Substitutions in a minibinder against an acyl-CoA thioesterase

The target is an acyl-CoA thioesterase from Actinomycetes.

Target sequence: MSGNAVFTTEIGVRWSDQDLNGHVNNAHAITLMEEARVRATLAWTGTSPTPQTPHVVRTINADYDRELSYAPVTARVWVSRLGRTSYTVTHELYQDGERCVHGDAVIVNLDPETRRPAPLTDDERALLVGEDAG

Starting binder sequence: GRRRRRRFSVRGFSEDLFYDLAELVNEYLAKNRKNGSGRYRFRISYDFDADGDDTVTIEIDDADDADLVAVVRAFLERYLRERRAAQ

A model of the two together, with the target as the first chain:
Amino acid sequence: MSGNAVFTTEIGVRWSDQDLNGHVNNAHAITLMEEARVRATLAWTGTSPTPQTPHVVRTINADYDRELSYAPVTARVWVSRLGRTSYTVTHELYQDGERCVHGDAVIVNLDPETRRPAPLTDDERALLVGEDAG
Amino acid sequence: GRRRRRRFSVRGFSEDLFYDLAELVNEYLAKNRKNGSGRYRFRISYDFDADGDDTVTIEIDDADDADLVAVVRAFLERYLRERRAAQ
């Protein structure tokens, strides 16, 4: 079903990722997962989210197992489920070889005019599973 | 039982609240997590309504964290007040 290889990227933790208290240690798991997901989507499909190709995050969940420090994060990202109007992206965030955070995001394709859920196109489905779309 | 979910749902508002809640939870966890601490799970959902009454829901699996529940409640009360004032 899902044919894409796990996408791996290294994300630098930025000063702006600190909480309101100015803590150097970064625990912005959702923001880091979002960055990793955007990079993976660009690699898989050649596009990033735009108003002309509207996708929304319907659900975010996360398990926070270990503290992330102010150091590079290795992210592993893959499509774990492909539905009719949506797909699930699973993220794992690593530091020093240990998984610190993991979570899922359910992404829904929207009709650009009505902004209601709409079926993924055949081309998009092929790109998300890693099939040659031509 | 002690394994509780606290659920908050807000109807008729924008996708922006979904991301604001996600950031609020992120900031809370960054401030309040313990070194090497165990699991903490949450779920934020944005449910589309064809009639324009979209719903954002947040569920927090660690319901014994009364401080997070209070933070989320206070945030939502303020958000709804500000939305009403902006018409």

All structures and binding changes described here come from a predictive model and are not measured.

In trial 1, against the starting design, Y19M, L29M, K34F and Y46R together likely win on predicted binding by a wide margin. In the binder's first helix, Met19 rests against target Glu34, Val57 and Ile60, where Tyr19 only grazed the first two. On the second strand, Arg46 keeps the backbone pairing with target Arg58, lies against that residue and adds a hydrogen bond to the Val57 backbone. The pose shifts, and binder Phe42 gains a backbone pairing with target Ala62. Binder Met29 and Phe34 make no lasting contact. No substitution is isolated, and all four carry forward in the incumbent, the best design so far.

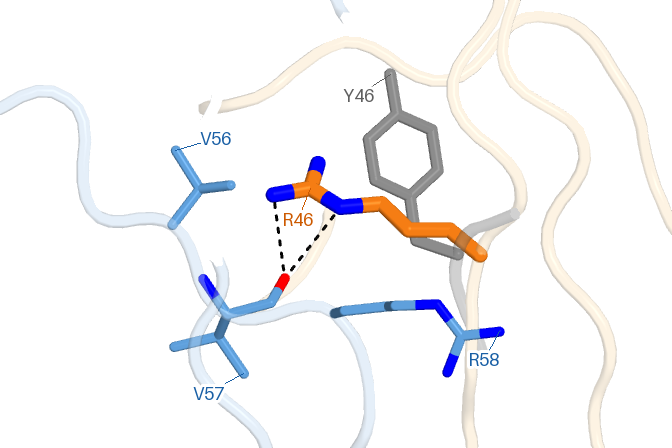
Y46R beside target Val56, Val57 and Arg58, with the old side chain gray, the new one orange and target residues blue. Here and below, any dashes link polar atoms that lie close in one sampled model; the description keeps to bonds found in a majority of the models.

In trial 2, the Y40R interface is predicted to bind about as well as the incumbent's. Strand residue Arg40 loses the tyrosine's packing against target Tyr64 but keeps the backbone hydrogen bond, suggesting that the ring is dispensable. The substitution is not kept.

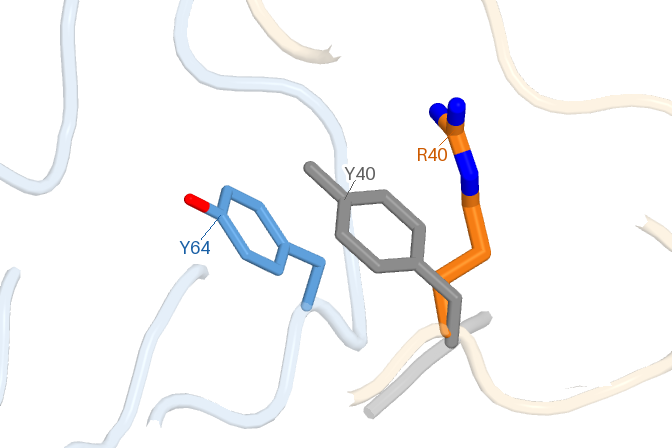
Y40R beside target Tyr64.

In trial 3, R39N, I44L, D47T and F48Y are expected to lower affinity sharply. Loop residue Asn39 loses the arginine's salt bridge to target Asp65, and the binder adopts a different pose. Its Leu44 pairs with target Ala62 instead of Ile60, while its Tyr48 pairs with target Arg58. The strand appears to have slipped out of register, though no single substitution can be blamed.

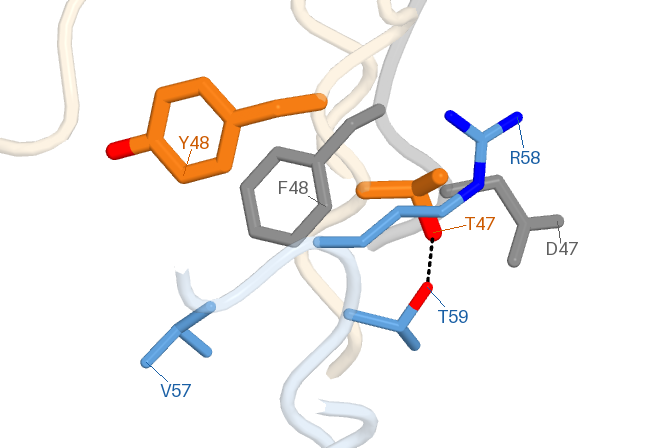
F48Y and D47T near target Val57, Arg58 and Thr59, with the old binder overlaid on the new pose.

Under E23D, Y40D, R43D and F75Q in trial 4, the modelled interaction is strongly disfavoured. The shorter Asp23 on the first helix bonds to target Thr31 but loses the glutamate's hydrogen bonds to the Ile30 and Thr31 backbone and its contact with His28. On the strand, Asp40 and Asp43 give up packing with target Tyr64 and Thr59, respectively. Lost reach may explain the result, but the effects cannot be separated.

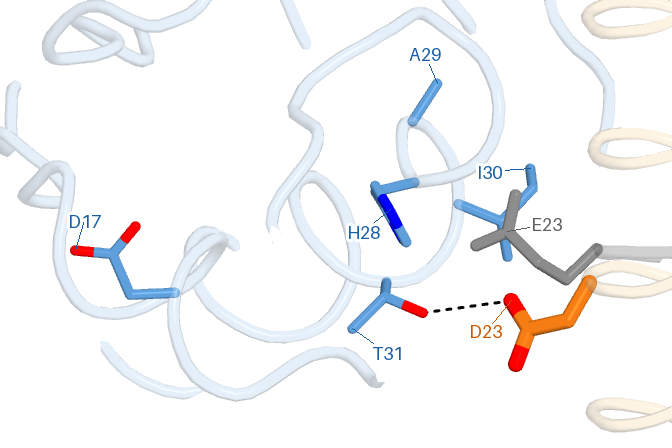
E23D among target Asp17, His28, Ala29, Ile30 and Thr31.

Against the incumbent, F18Y, S45Y, G52D and Y79F in trial 5 likely lose heavily on predicted binding. The model cannot place this binder reliably. In the incumbent, helix residue Phe18 lies against target Val57, Arg58 and Ile60, and strand residue Ser45 against Thr59, so added bulk or polarity there may be poorly accommodated.

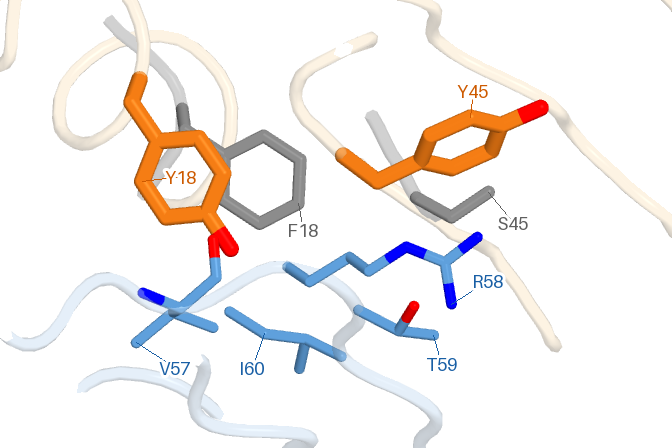
F18Y and S45Y near target Val57, Arg58, Thr59 and Ile60.

For the F42R variant in trial 6, the interface is predicted to bind far worse. Binder Phe42 both pairs with and rests against target Ala62, whereas the variant has no dependable pose. A charged side chain is probably ill suited to this nonpolar spot.

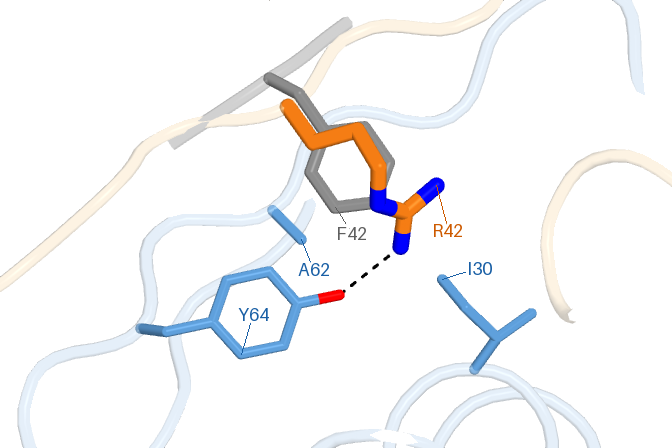
F42R near target Ile30, Ala62 and Tyr64.

In trial 7, F18L is expected to lower affinity greatly. The phenylalanine covers target Val57, Arg58 and Ile60, and without it the binder's placement becomes uncertain. Leucine is also hydrophobic, so the size and flat shape of the ring seem to matter.

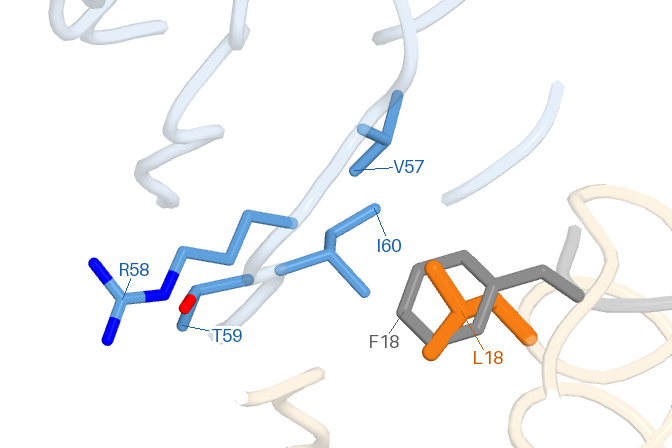
F18L near target Val57, Arg58, Thr59 and Ile60.

Under E15D, E23P, I44L and D54N in trial 8, the computed interaction is heavily disfavoured, and no reliable pose emerges. Proline cannot supply binder Glu23's hydrogen bonds to target Ile30 and Thr31, and may distort the helix. Asn54, on the third strand, lacks the charge for a salt bridge with target Arg115, while Leu44 reshapes a side chain that met target Ile60. Any of these could contribute.

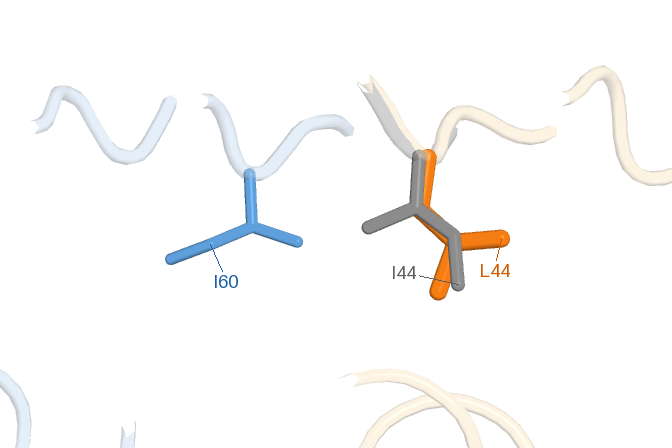
I44L beside target Ile60.

Against the incumbent, N26S, Y40R, R43G and F48V in trial 9 likely lose by a wide margin on predicted binding. Loop residue Val48 no longer reaches target Val56, Arg58 and Leu110, and Gly43 has no side chain to lay across target Thr59 and Asn61. The binder's links to target Arg115 also disappear. These losses plausibly outweigh a new hydrogen bond from binder Ser26 to target Tyr64.

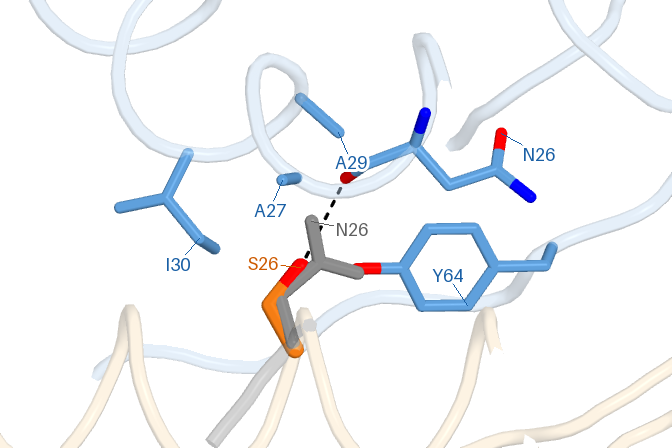
Binder N26S among target Asn26, Ala27, Ala29, Ile30 and Tyr64.

With E15S, F18Y, R41Q and R78E in trial 10, the interface is predicted to bind much worse. Binder Tyr18 only skims the target patch that phenylalanine covered, the pose shifts, and binder Tyr40 loses its backbone pairing with target Tyr64. Binder Gln41 does gain a hydrogen bond to target Asp63. Both variants containing F18Y fare badly, which casts suspicion on the hydroxyl without isolating it.

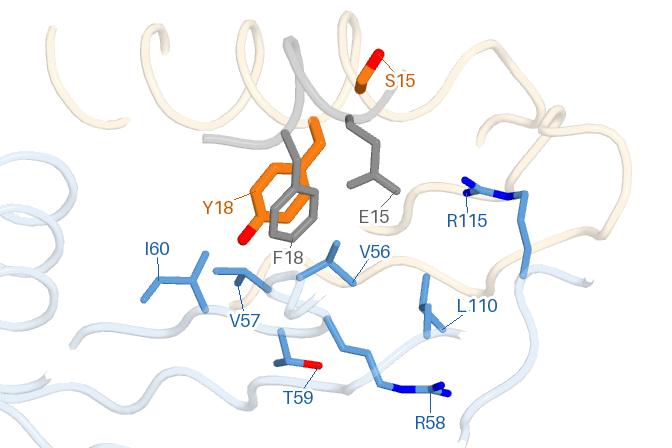
F18Y and E15S near target Val56 through Ile60, Leu110 and Arg115.

In trial 11, R46S is expected to reduce affinity substantially. Serine preserves the backbone pairing with target Arg58 but loses the packing against it and the hydrogen bond to Val57. Binder Phe48 also parts from target Leu110, and binder Asp49 and Asp54 from target Arg115. The long arginine side chain may therefore help seat the adjoining loop.

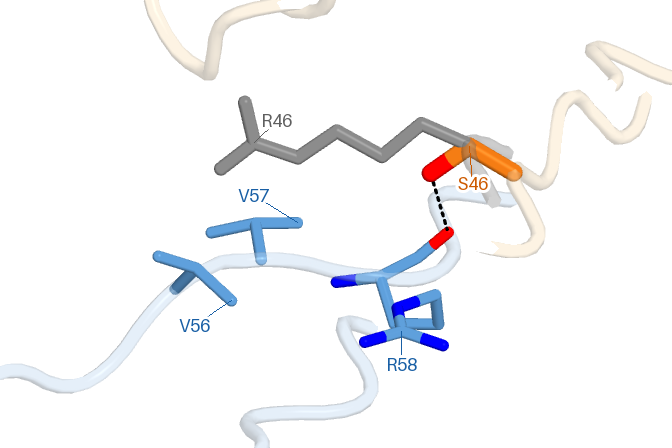
R46S beside target Val56, Val57 and Arg58.

Under F42V, F48Y, A50W and D54S in trial 12, the modelled interaction is strongly disfavoured. With no trustworthy pose, only the old contacts offer clues. The set shrinks the side chain at target Ala62, adds a hydroxyl to the ring at Val56 and Leu110, introduces bulk near Thr114 and removes the charge paired with Arg115.

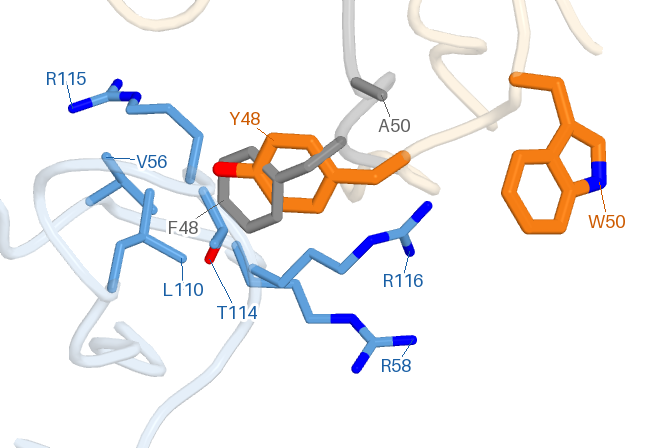
F48Y and A50W near target Val56, Arg58, Leu110, Thr114, Arg115 and Arg116.

Against the incumbent, I44F in trial 13 likely loses heavily on predicted binding. Binder Ile44 sits in the middle of the paired strand, bonding to the backbone of target Ile60 and nestling against that residue. The variant cannot be placed with confidence, perhaps because an aromatic ring is too large for this space.

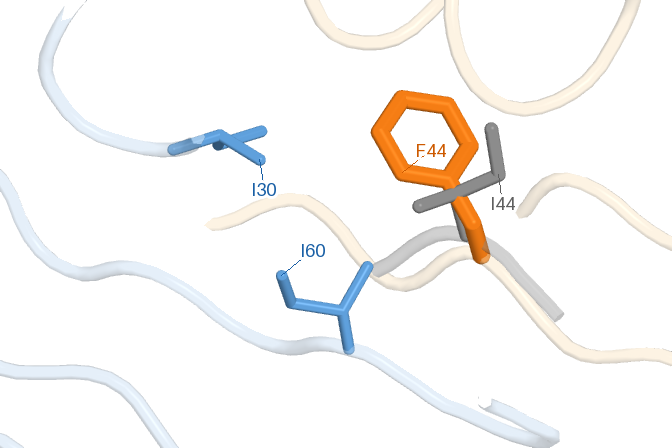
I44F near target Ile30 and Ile60.

For E15N in trial 14, the interface is predicted to bind much as before. Glu15, on the first helix, only brushes target Val56 in this incumbent, and Asn15 makes no persistent contact, so little appears to be lost. The incumbent remains the design from trial 1.

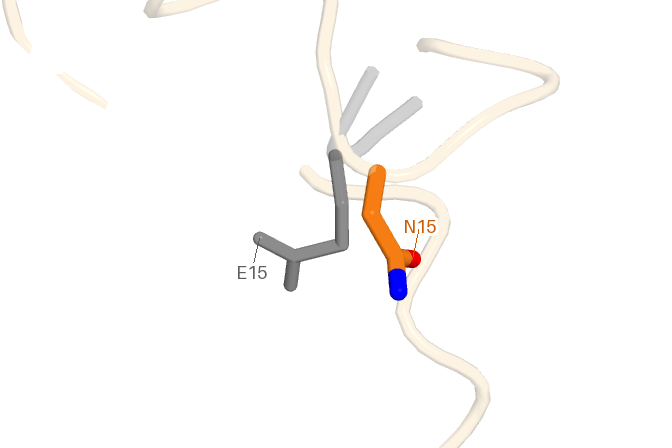
E15N with the old binder overlaid on the new pose and no target residue close enough to draw.

In trial 15, F42L is expected to lower affinity. Leucine retains the backbone pairing with target Ala62 but not the packing, and binder Ile44 loses its packing with target Ile60, although binder Arg41 gains a salt bridge to target Asp63. The penalty is milder than for F42R, consistent with a site that prefers a nonpolar group and is better filled by a ring.

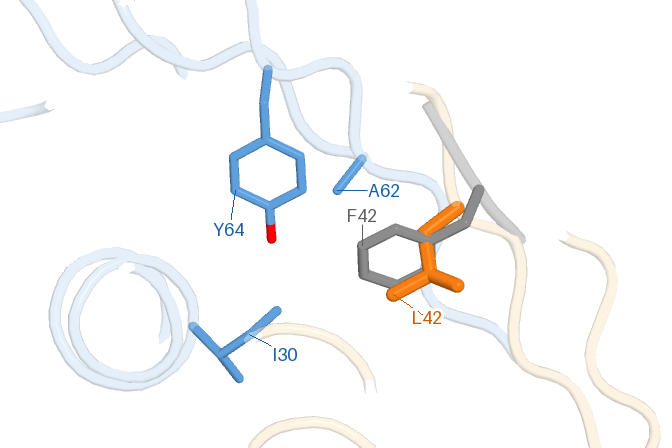
F42L near target Ile30, Ala62 and Tyr64.

Under F34R in trial 16, the modelled interaction is favoured. Neither side chain at this binder loop position holds a contact with the target. Elsewhere, binder Arg41 gains the salt bridge to target Asp63, but that also appears with F42L and is at most a partial explanation. The effect seems indirect, and this variant becomes the incumbent.

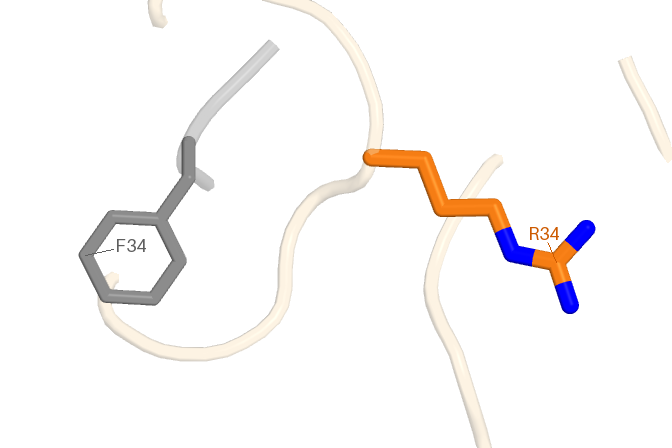
F34R with the old binder overlaid on the new pose and no target residue within drawing range.

Against the new incumbent, R33L in trial 17 likely loses by a wide margin on predicted binding. This loop position has no stable target contact before or after. However, binder Glu15, which in this incumbent meets target Val56 and bonds to the Val57 backbone, loses both interactions, and binder Glu23 parts from target His28. The loop may influence how the helix sits, but the contacts do not show how.

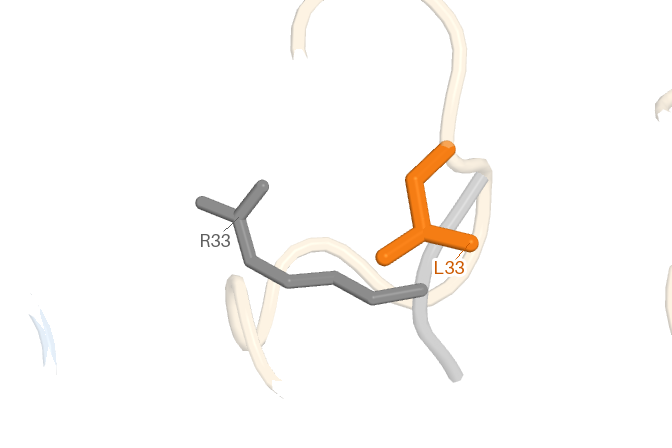
R33L with the old binder overlaid on the new pose and no target residue near enough to show.

For A22F in trial 18, the interface is predicted to bind far worse. Helix residue Phe22 presses against target Ile30 and Ile60, which alanine only grazed. Meanwhile, binder Glu15 loses its packing with target Val56 and its bond to Val57, and binder Phe18 loses contact with target Arg58. The larger side chain probably props the helix away from the surface.

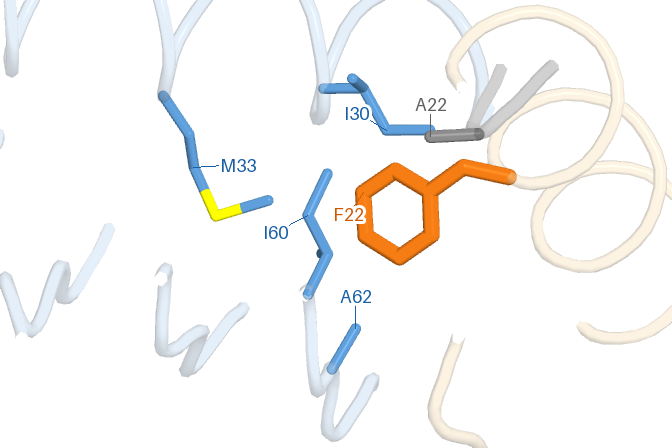
A22F among target Ile30, Met33, Ile60 and Ala62.

The best design overall is that of trial 16, which differs from the start by Y19M, L29M, K34R and Y46R. It is predicted to bind far better than the starting design, and its interface is modelled with confidence.

Final binder sequence: GRRRRRRFSVRGFSEDLFMDLAELVNEYMAKNRRNGSGRYRFRISRDFDADGDDTVTIEIDDADDADLVAVVRAFLERYLRERRAAQ

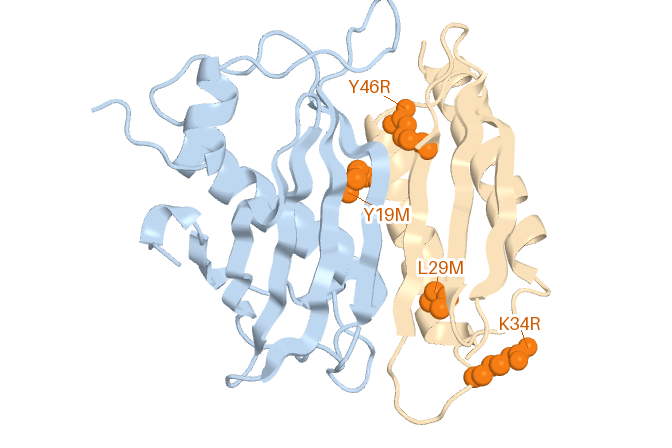
The final complex, with the target pale blue, the binder pale orange and side chains that differ from the start as orange spheres.

The predictions favour a binder strand whose positions 40, 42, 44 and 46 pair through the backbone with target Tyr64, Ala62, Ile60 and Arg58. Single substitutions support an aromatic ring at 42, a compact aliphatic side chain at 44 and a long arginine at 46, whereas 40 accepts tyrosine or arginine. On the binder helix, they favour phenylalanine at 18 over the target's Val57 and Ile60 patch, and a small residue at 22. In the following loop, arginine is preferred to the hydrophobic residues tried at 33 and 34, despite making no lasting target contact.

Evidence from combined substitutions is less direct. It supports binder Met19 against target Val57, Glu23 reaching the target backbone at Thr31, Phe48 against target Val56 and Leu110, and salt bridges from binder Arg39 and Asp54 to target Asp65 and Arg115. The predictions argue against adding bulk at binder positions 22 or 44, replacing the phenylalanines at 18 or 42, shortening Arg46, or shifting the register of the paired strand.